Mutational analysis of a minibinder against a Streptomyces acyl carrier protein

The target was an acyl carrier protein from Streptomyces. Its binding site was a largely helical surface, with a hydrophobic patch bordered by acidic side chains. The starting design was a 66-residue minibinder with two helices. Every structure and binding outcome described here was predicted computationally, and none was measured.

Target sequence: MKPETYSTVCDLIRKHSQALAGRDIEQSETLSDLGIDSLEQLSLVVDVENCFDVSIDDEELAEVRTVKDLAELVDRHRGKG

Starting binder sequence: NKLLKEMLIDIIRIIKENIRKVKKLEKILKETATTTTTETTTTTITILEETLKIRKKPLDELRESL

This is the structural model for those sequences.
């Protein structure tokens, strides 16, 4: 997982919750633990897809729980550069 | 549980498509000055957001089942 991907994903997460502004986000935290509900999680994914210009499969999204899970999926779709 | 997983994937797909439409229409609202376009866009956004609220419950139930 590239550090740039994780940092950008965290920035997008903070846009979806003001309570997370200025807070460090642990890779192992679930999006639910961060206070992001199921609809907001999918809205975040759409933002991520637009930001990185990638398309994440819906089957892959069914398995996402943590910030690390999402960042790893993004890296997979950005290719190995 | 293959059937339940396929239902979850379908619900995720529908919700994502609706969210993409909402985000696109919100961008149009910011960029549009005409009254007719604004009213049509606002009405469509409201309908899509209500659809998302209806779909949230089965999304949550399926994610909990898996």
């Amino acid at each position: 997982m590239k550090p740039e991907t994780y940092s950008t994903v965290c920035d997008l997460i903070r846009k979806h919750s003001q309570a997370l502004a200025g807070r460090d986000i642990e890779q192992s935290e679930t999006l639910s633990d961060l206070g992001i509900d199921s609809l907001e999680q999918l809205s975040l994914v759409v933002d991520v897809e637009n930001c990185f210009d990638v398309s994440i499969d819906d089957e892959e999204l069914a398995e996402v729980r943590t910030v690390k899970d999402l960042a790893e999926l993004v890296d997979r779709h950005r290719g190995k550069g | 549980n293959k059937l339940l997983k396929e239902m979850l994937i379908d619900i995720i797909r529908i919700i994502k498509e609706n969210i993409r439409k909402v985000k696109k229409l919100e961008k149009i609202l910011k960029e549009t000055a005409t009254t007719t376009t604004t009213e049509t866009t606002t009405t469509t956004i409201t309908i899509l957001e209500e659809t998302l609220k209806i779909r949230k419950k089965p999304l949550d139930e399926l994610r909990e089942s898996l």

Binder helix 1 lay across target Leu39, Leu42, Val46, Leu61 and Ala62, while helix 2 reached the edge of the site near target Ser38. All mutations were in the binder. Each mutant was built from and compared with the parent, the best design up to that point.

(1) In mutant I9K/R13E/R20A, the replaced Ile9 had rested on target Asp58 and Glu59, and Arg13 had grazed Asp58. Arg20 had lain against target Val46 and formed a salt bridge with Glu49. For binding, the combination was predicted to be strongly detrimental. No reliable complex was obtained, possibly because a salt bridge was removed while a negative charge was added near the acidic border.

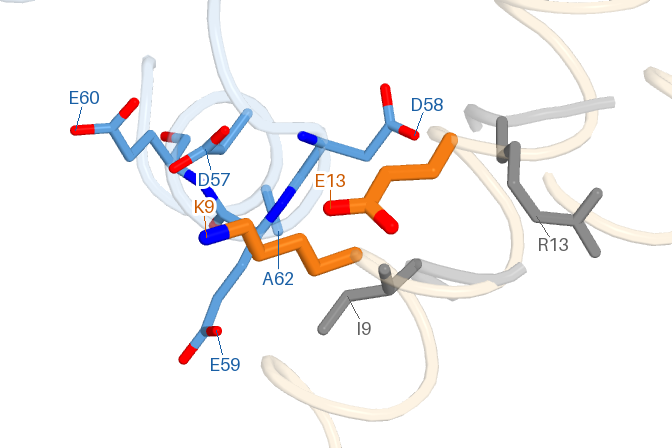
I9K and R13E overlaid on the parent's pose near target Asp58, Glu59 and Ala62, with old side chains gray, new ones orange and target residues blue. These views use one predicted model apiece and draw its polar contacts as dashes; the text follows the consensus of the predictions, so the two can differ.

(2) K16Y/K53F/R63T altered both helices. Lys16 had formed salt bridges with target Glu49 and Asp58, hydrogen-bonded to the Ile56 backbone and leaned on Leu61. Lys53 had brushed target Leu39, and Arg63 had hydrogen-bonded to target Gln41 and the Val64 backbone, near the like-charged Arg65. The mutant was predicted to engage the target far less tightly than the parent. Its placement was uncertain. Neutral tyrosine could not have bridged two carboxylates as lysine did, which may have contributed.

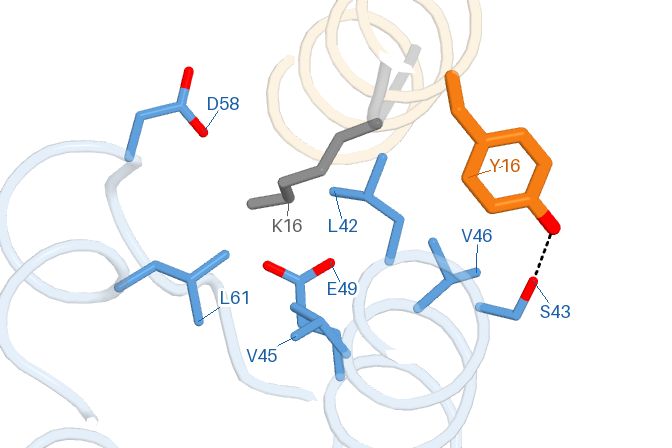
K16Y among target Val46, Glu49, Asp58 and Leu61.

(3) I19L/R63L changed Ile19, which had sat against target Leu42, Ser43 and Val46, together with the hydrogen-bonding Arg63. Predicted affinity fell sharply, and no dependable pose emerged. Leucine kept the size of isoleucine but branched differently, so a poorer fit was possible, as was a cost from losing the arginine's hydrogen bonds.

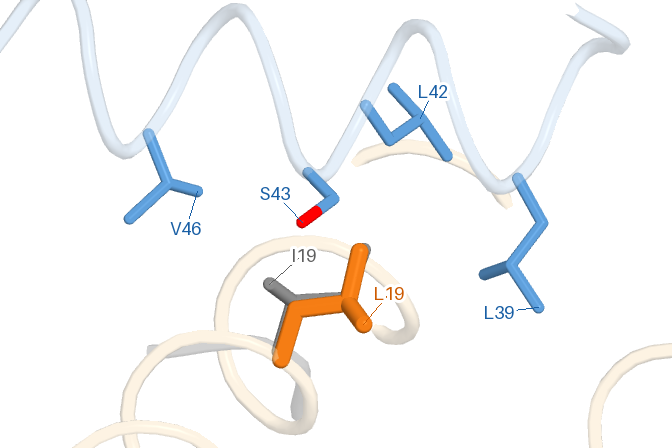
I19L beside target Leu39, Leu42, Ser43 and Val46.

(4) I19V/R63Y revisited Ile19 on the hydrophobic patch and Arg63 by target Gln41. Introduced into the binder, the pair severely compromised the computed affinity. The complex could not be modelled with confidence. Valine retained the β-branch but was one carbon shorter and may have underfilled the contact, although R63Y could also have been responsible.

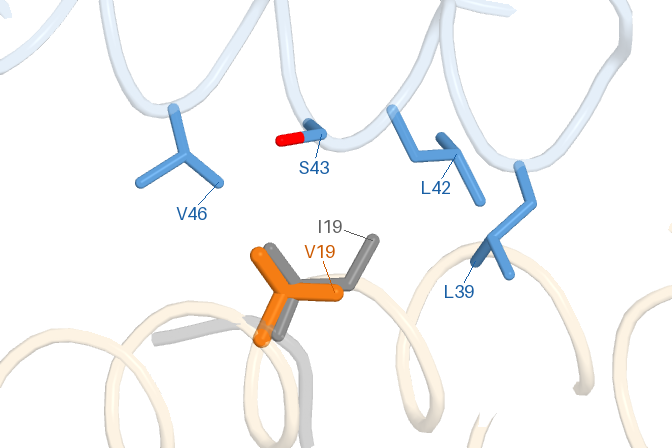
I19V facing target Leu42, Ser43 and Val46.

(5) K5Y/I19M/R63L replaced the same two residues plus Lys5, the salt-bridge partner of target Glu63. These mutations were predicted to be highly detrimental to binding, and left no well-defined interface. Flexible methionine may have fitted the patch poorly, but the simultaneous loss of polar interactions at two other positions obscured the cause.

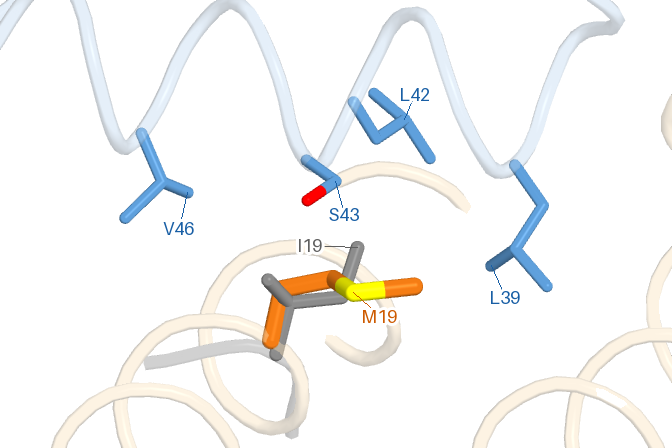
I19M near target Leu39, Leu42 and Val46.

(6) In K16N/L52D/D60R, the original Lys16 had bridged target Glu49 and Asp58, Leu52 had lightly touched target Leu39, and Asp60 had hydrogen-bonded to target Ser38. This binder was expected to hold the target much more weakly than the parent. No credible binding mode was found. Asparagine lacked lysine's reach and charge, and an aspartate near a leucine or the charge reversal at position 60 may have added to the loss.

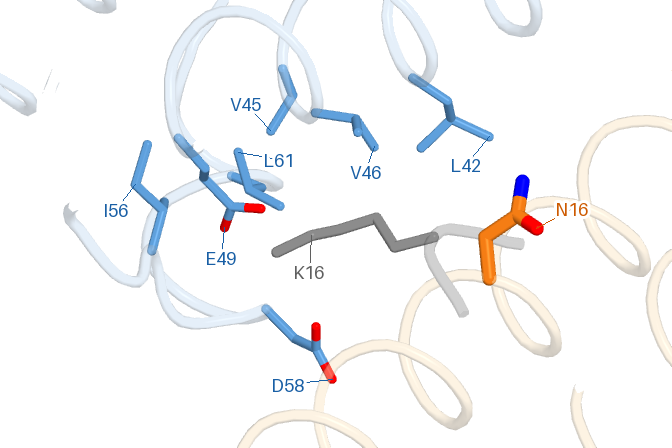
K16N with target Glu49, Ile56, Asp58 and Leu61.

(7) I9K/I12A/K56M changed Ile9, which had lain on target Asp58 and Glu59, and Ile12, which had covered Asp58, Leu61 and Ala62. Lys56 had rested against target Asp37 and Leu39. The affinity prediction moved steeply down, with no trustworthy pose. Alanine probably left a gap over the hydrophobic patch, and a lysine beside the acidic residues was evidently not enough to rescue the mutant.

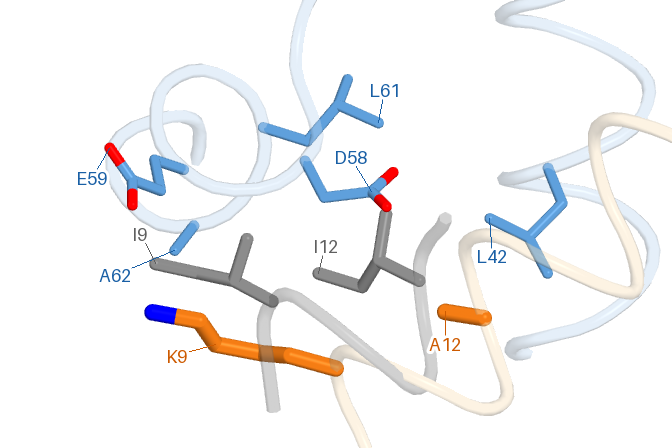
I12A and I9K opposite target Asp58, Glu59, Leu61 and Ala62.

(8) K5D/R13L/D60N affected the Lys5 salt bridge to target Glu63, the glancing contact of Arg13 with target Asp58, and the Asp60 hydrogen bond to target Ser38. Together, the mutations greatly reduced the modelled affinity. The binder's position was unresolved. Aspartate at position 5 would have exchanged attraction to the glutamate for repulsion, one plausible cause among the three changes.

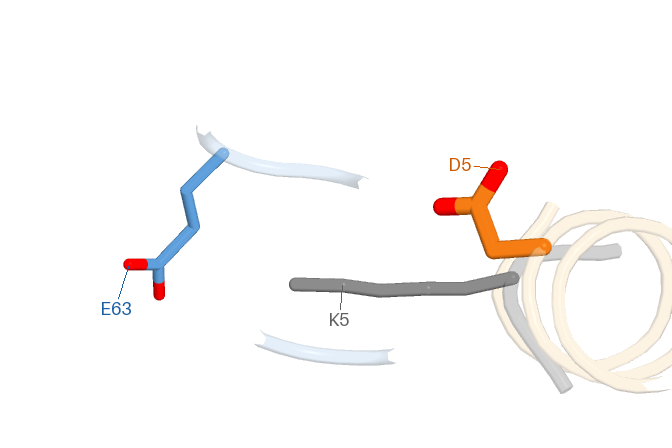
K5D next to target Glu63.

(9) I14E/T38A replaced Ile14 in helix 1 and Thr38 in helix 2, neither of which had touched the target consistently. For binding, the pair was predicted to be beneficial, and the mutant became the parent. The new residues also made no lasting contact, so the interface did not explain the gain. Glutamate's greater solubility or alanine's preference for helices might have helped the binder itself.

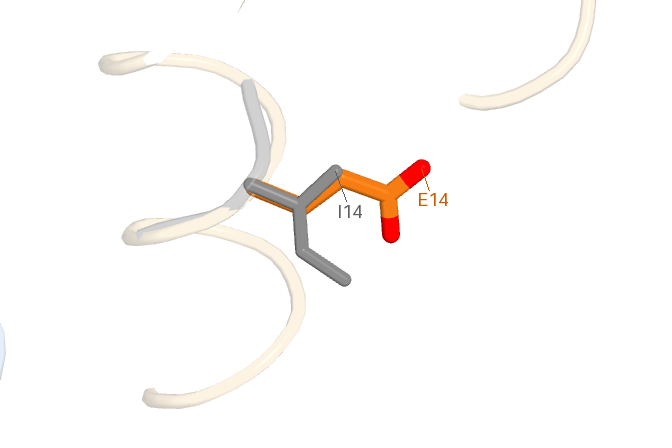
I14E, with no target residue close enough to be drawn.

(10) In I9V/I19V/R20A, Ile9 had contacted target Asp58 and Glu59, Ile19 had met Leu42, Ser43 and Val46, and Arg20 had touched Val46 and paired with Glu49. The mutant was predicted to bind far less tightly than the parent, and no convincing complex formed. All three side chains were shortened, which probably thinned the packing along helix 1 besides removing a salt bridge.

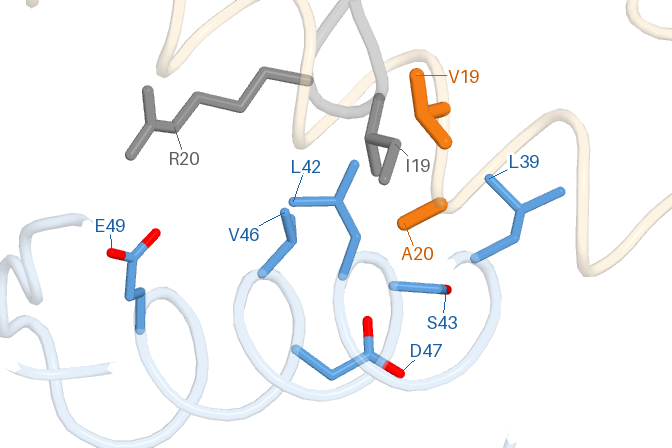
I19V and R20A across from target Leu42, Val46 and Glu49.

(11) T36P/S65A changed two helix 2 residues that had no regular contact with the target. Predicted affinity stayed about level, and the parent was retained. Neither new residue engaged the target. Proline often disrupts helices, but here it may have been far enough from the interface to be tolerated.

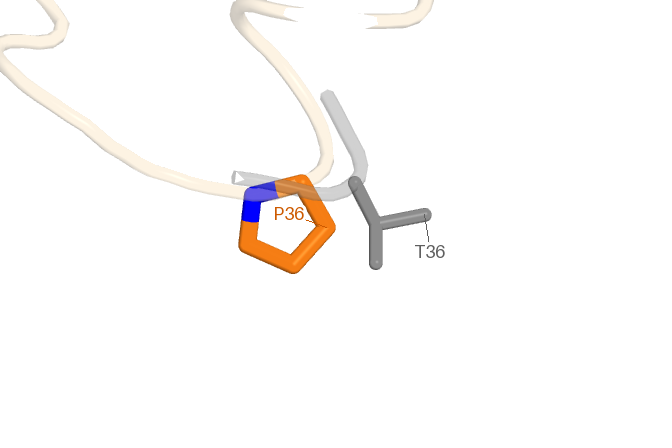
T36P, with no target residue near enough to be shown.

(12) I15L/L59F/R63L replaced Ile15, which had nestled against target Leu39 and Leu42, and Leu59, which had lain on target Ser38. In this parent, Arg63 had hydrogen-bonded to target Gln41. The three mutations gave a severely compromised affinity in the prediction. No pose could be assigned reliably. Altered branching at position 15, a bulky ring at 59 and a lost hydrogen bond at 63 were all possible causes.

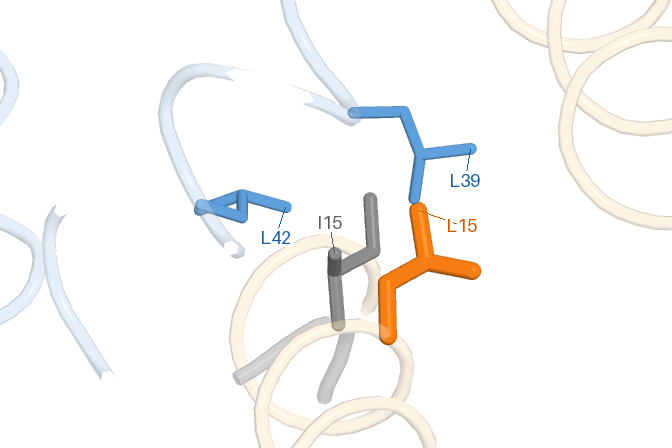
I15L against target Leu39 and Leu42.

(13) In N1S/E6R/R13G, Asn1 in a loop and Glu6 in helix 1 had made no persistent target contact, while Arg13 had come to rest on target Asp58. The combination was predicted to be beneficial for binding and was carried forward as the new parent. Ser1 and Arg6 made no sustained contact, and Gly13 only skimmed target Asp58, so the contacts did not account for the gain. The arginine at position 13 was apparently dispensable in this setting, and E6R may have offset the loss of its charge near the acidic surface.

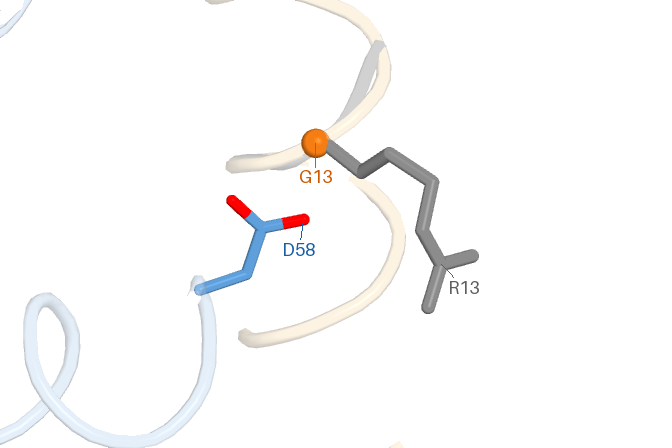
R13G beside target Asp58.

(14) K16V/E39G changed Lys16, still engaged with target Glu49, Ile56, Asp58 and Leu61, and binder Glu39, which had no stable target contact. The mutant was predicted to engage the target much less tightly than the parent, and could not be placed with confidence. Valine could supply neither the salt bridges nor the backbone hydrogen bond, the likelier explanation, although glycine might also have weakened helix 2.

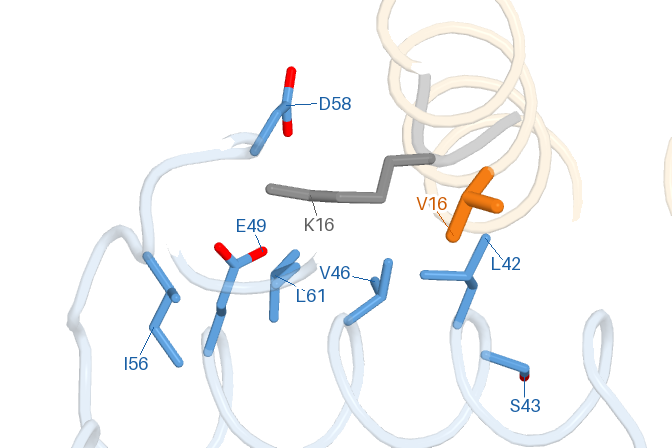
K16V overlaid on the parent's pose near target Glu49, Ile56, Asp58 and Leu61.

(15) I19L/K57I combined a change at Ile19, seated on target Leu42, Ser43 and Val46, with one at Lys57, which had not steadily touched the target. Computed affinity dropped steeply, and the binding mode was indeterminate. Because Arg63 was intact this time, the result strengthened the inference that position 19 needed the shape of isoleucine, without excluding an effect of K57I.

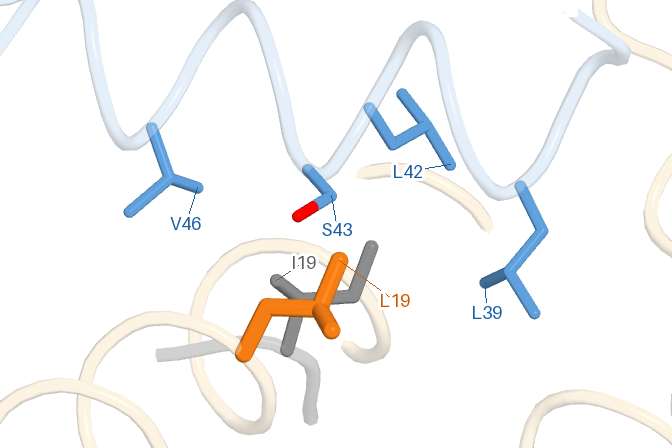
I19L adjacent to target Leu42, Ser43 and Val46.

(16) K5R/K16V/T32Q altered the Lys5 salt bridge to target Glu63, the Lys16 bridges to target Glu49 and Asp58, and Thr32, a loop residue without consistent target contact. These mutations greatly compromised the predicted affinity and yielded no dependable complex. Arginine preserved the charge at position 5, so loss of the Lys16 interactions was again the most plausible cause.

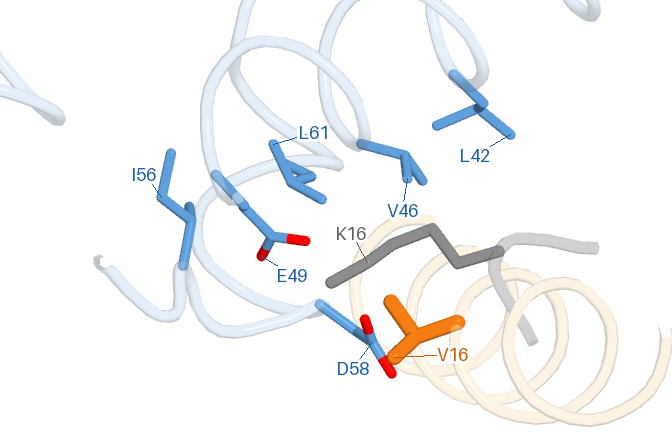
K16V superimposed on the parent's pose among target Val46, Glu49, Asp58 and Leu61.

The best design overall was mutant 13, carrying N1S/E6R/R13G/I14E/T38A. It was predicted to bind far better than the starting design, with a confidently modelled interface. The starting contacts were largely preserved, although binder Arg63 lost its hydrogen bonds and remained near target Arg65.

Final binder sequence: SKLLKRMLIDIIGEIKENIRKVKKLEKILKETATTTTAETTTTTITILEETLKIRKKPLDELRESL

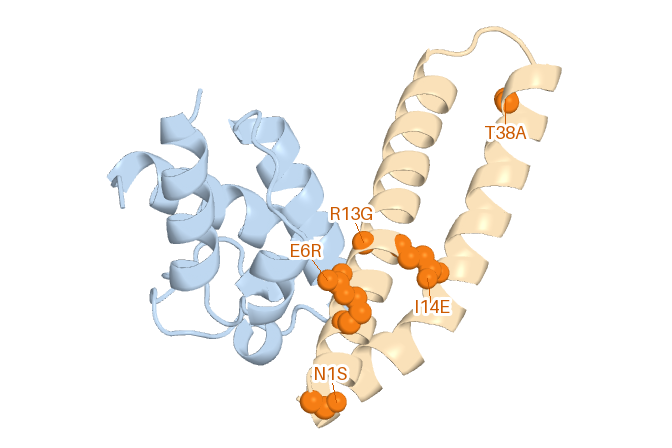
The final complex, with the target pale blue, the binder pale orange and the side chains that differ from the start shown as orange spheres.

For this target, the predictions favored a helix with aliphatic side chains over the hydrophobic patch and long basic ones at its acidic border. Binder Leu8, Ile12, Ile15 and Ile19 covered the patch, with Ile9 alongside. Lys5, Lys16, Arg20 and Lys23 formed salt bridges to target Glu63, Glu49/Asp58, Glu49 and Asp47, respectively. On helix 2, Lys56 lay against target Asp37 and Leu39, while Leu59 and Asp60 offered packing and a hydrogen bond to target Ser38.

The strongest indications were to keep lysine at position 16 and isoleucine at 19, though no mutation was tested alone, and Leu8 and Lys23 were never varied. The predictions argued against shortening or reshaping the contacting isoleucines, removing salt bridges, or adding acidic residues opposite the target's own. They favored leaving those contacts intact and varying peripheral or non-contacting positions.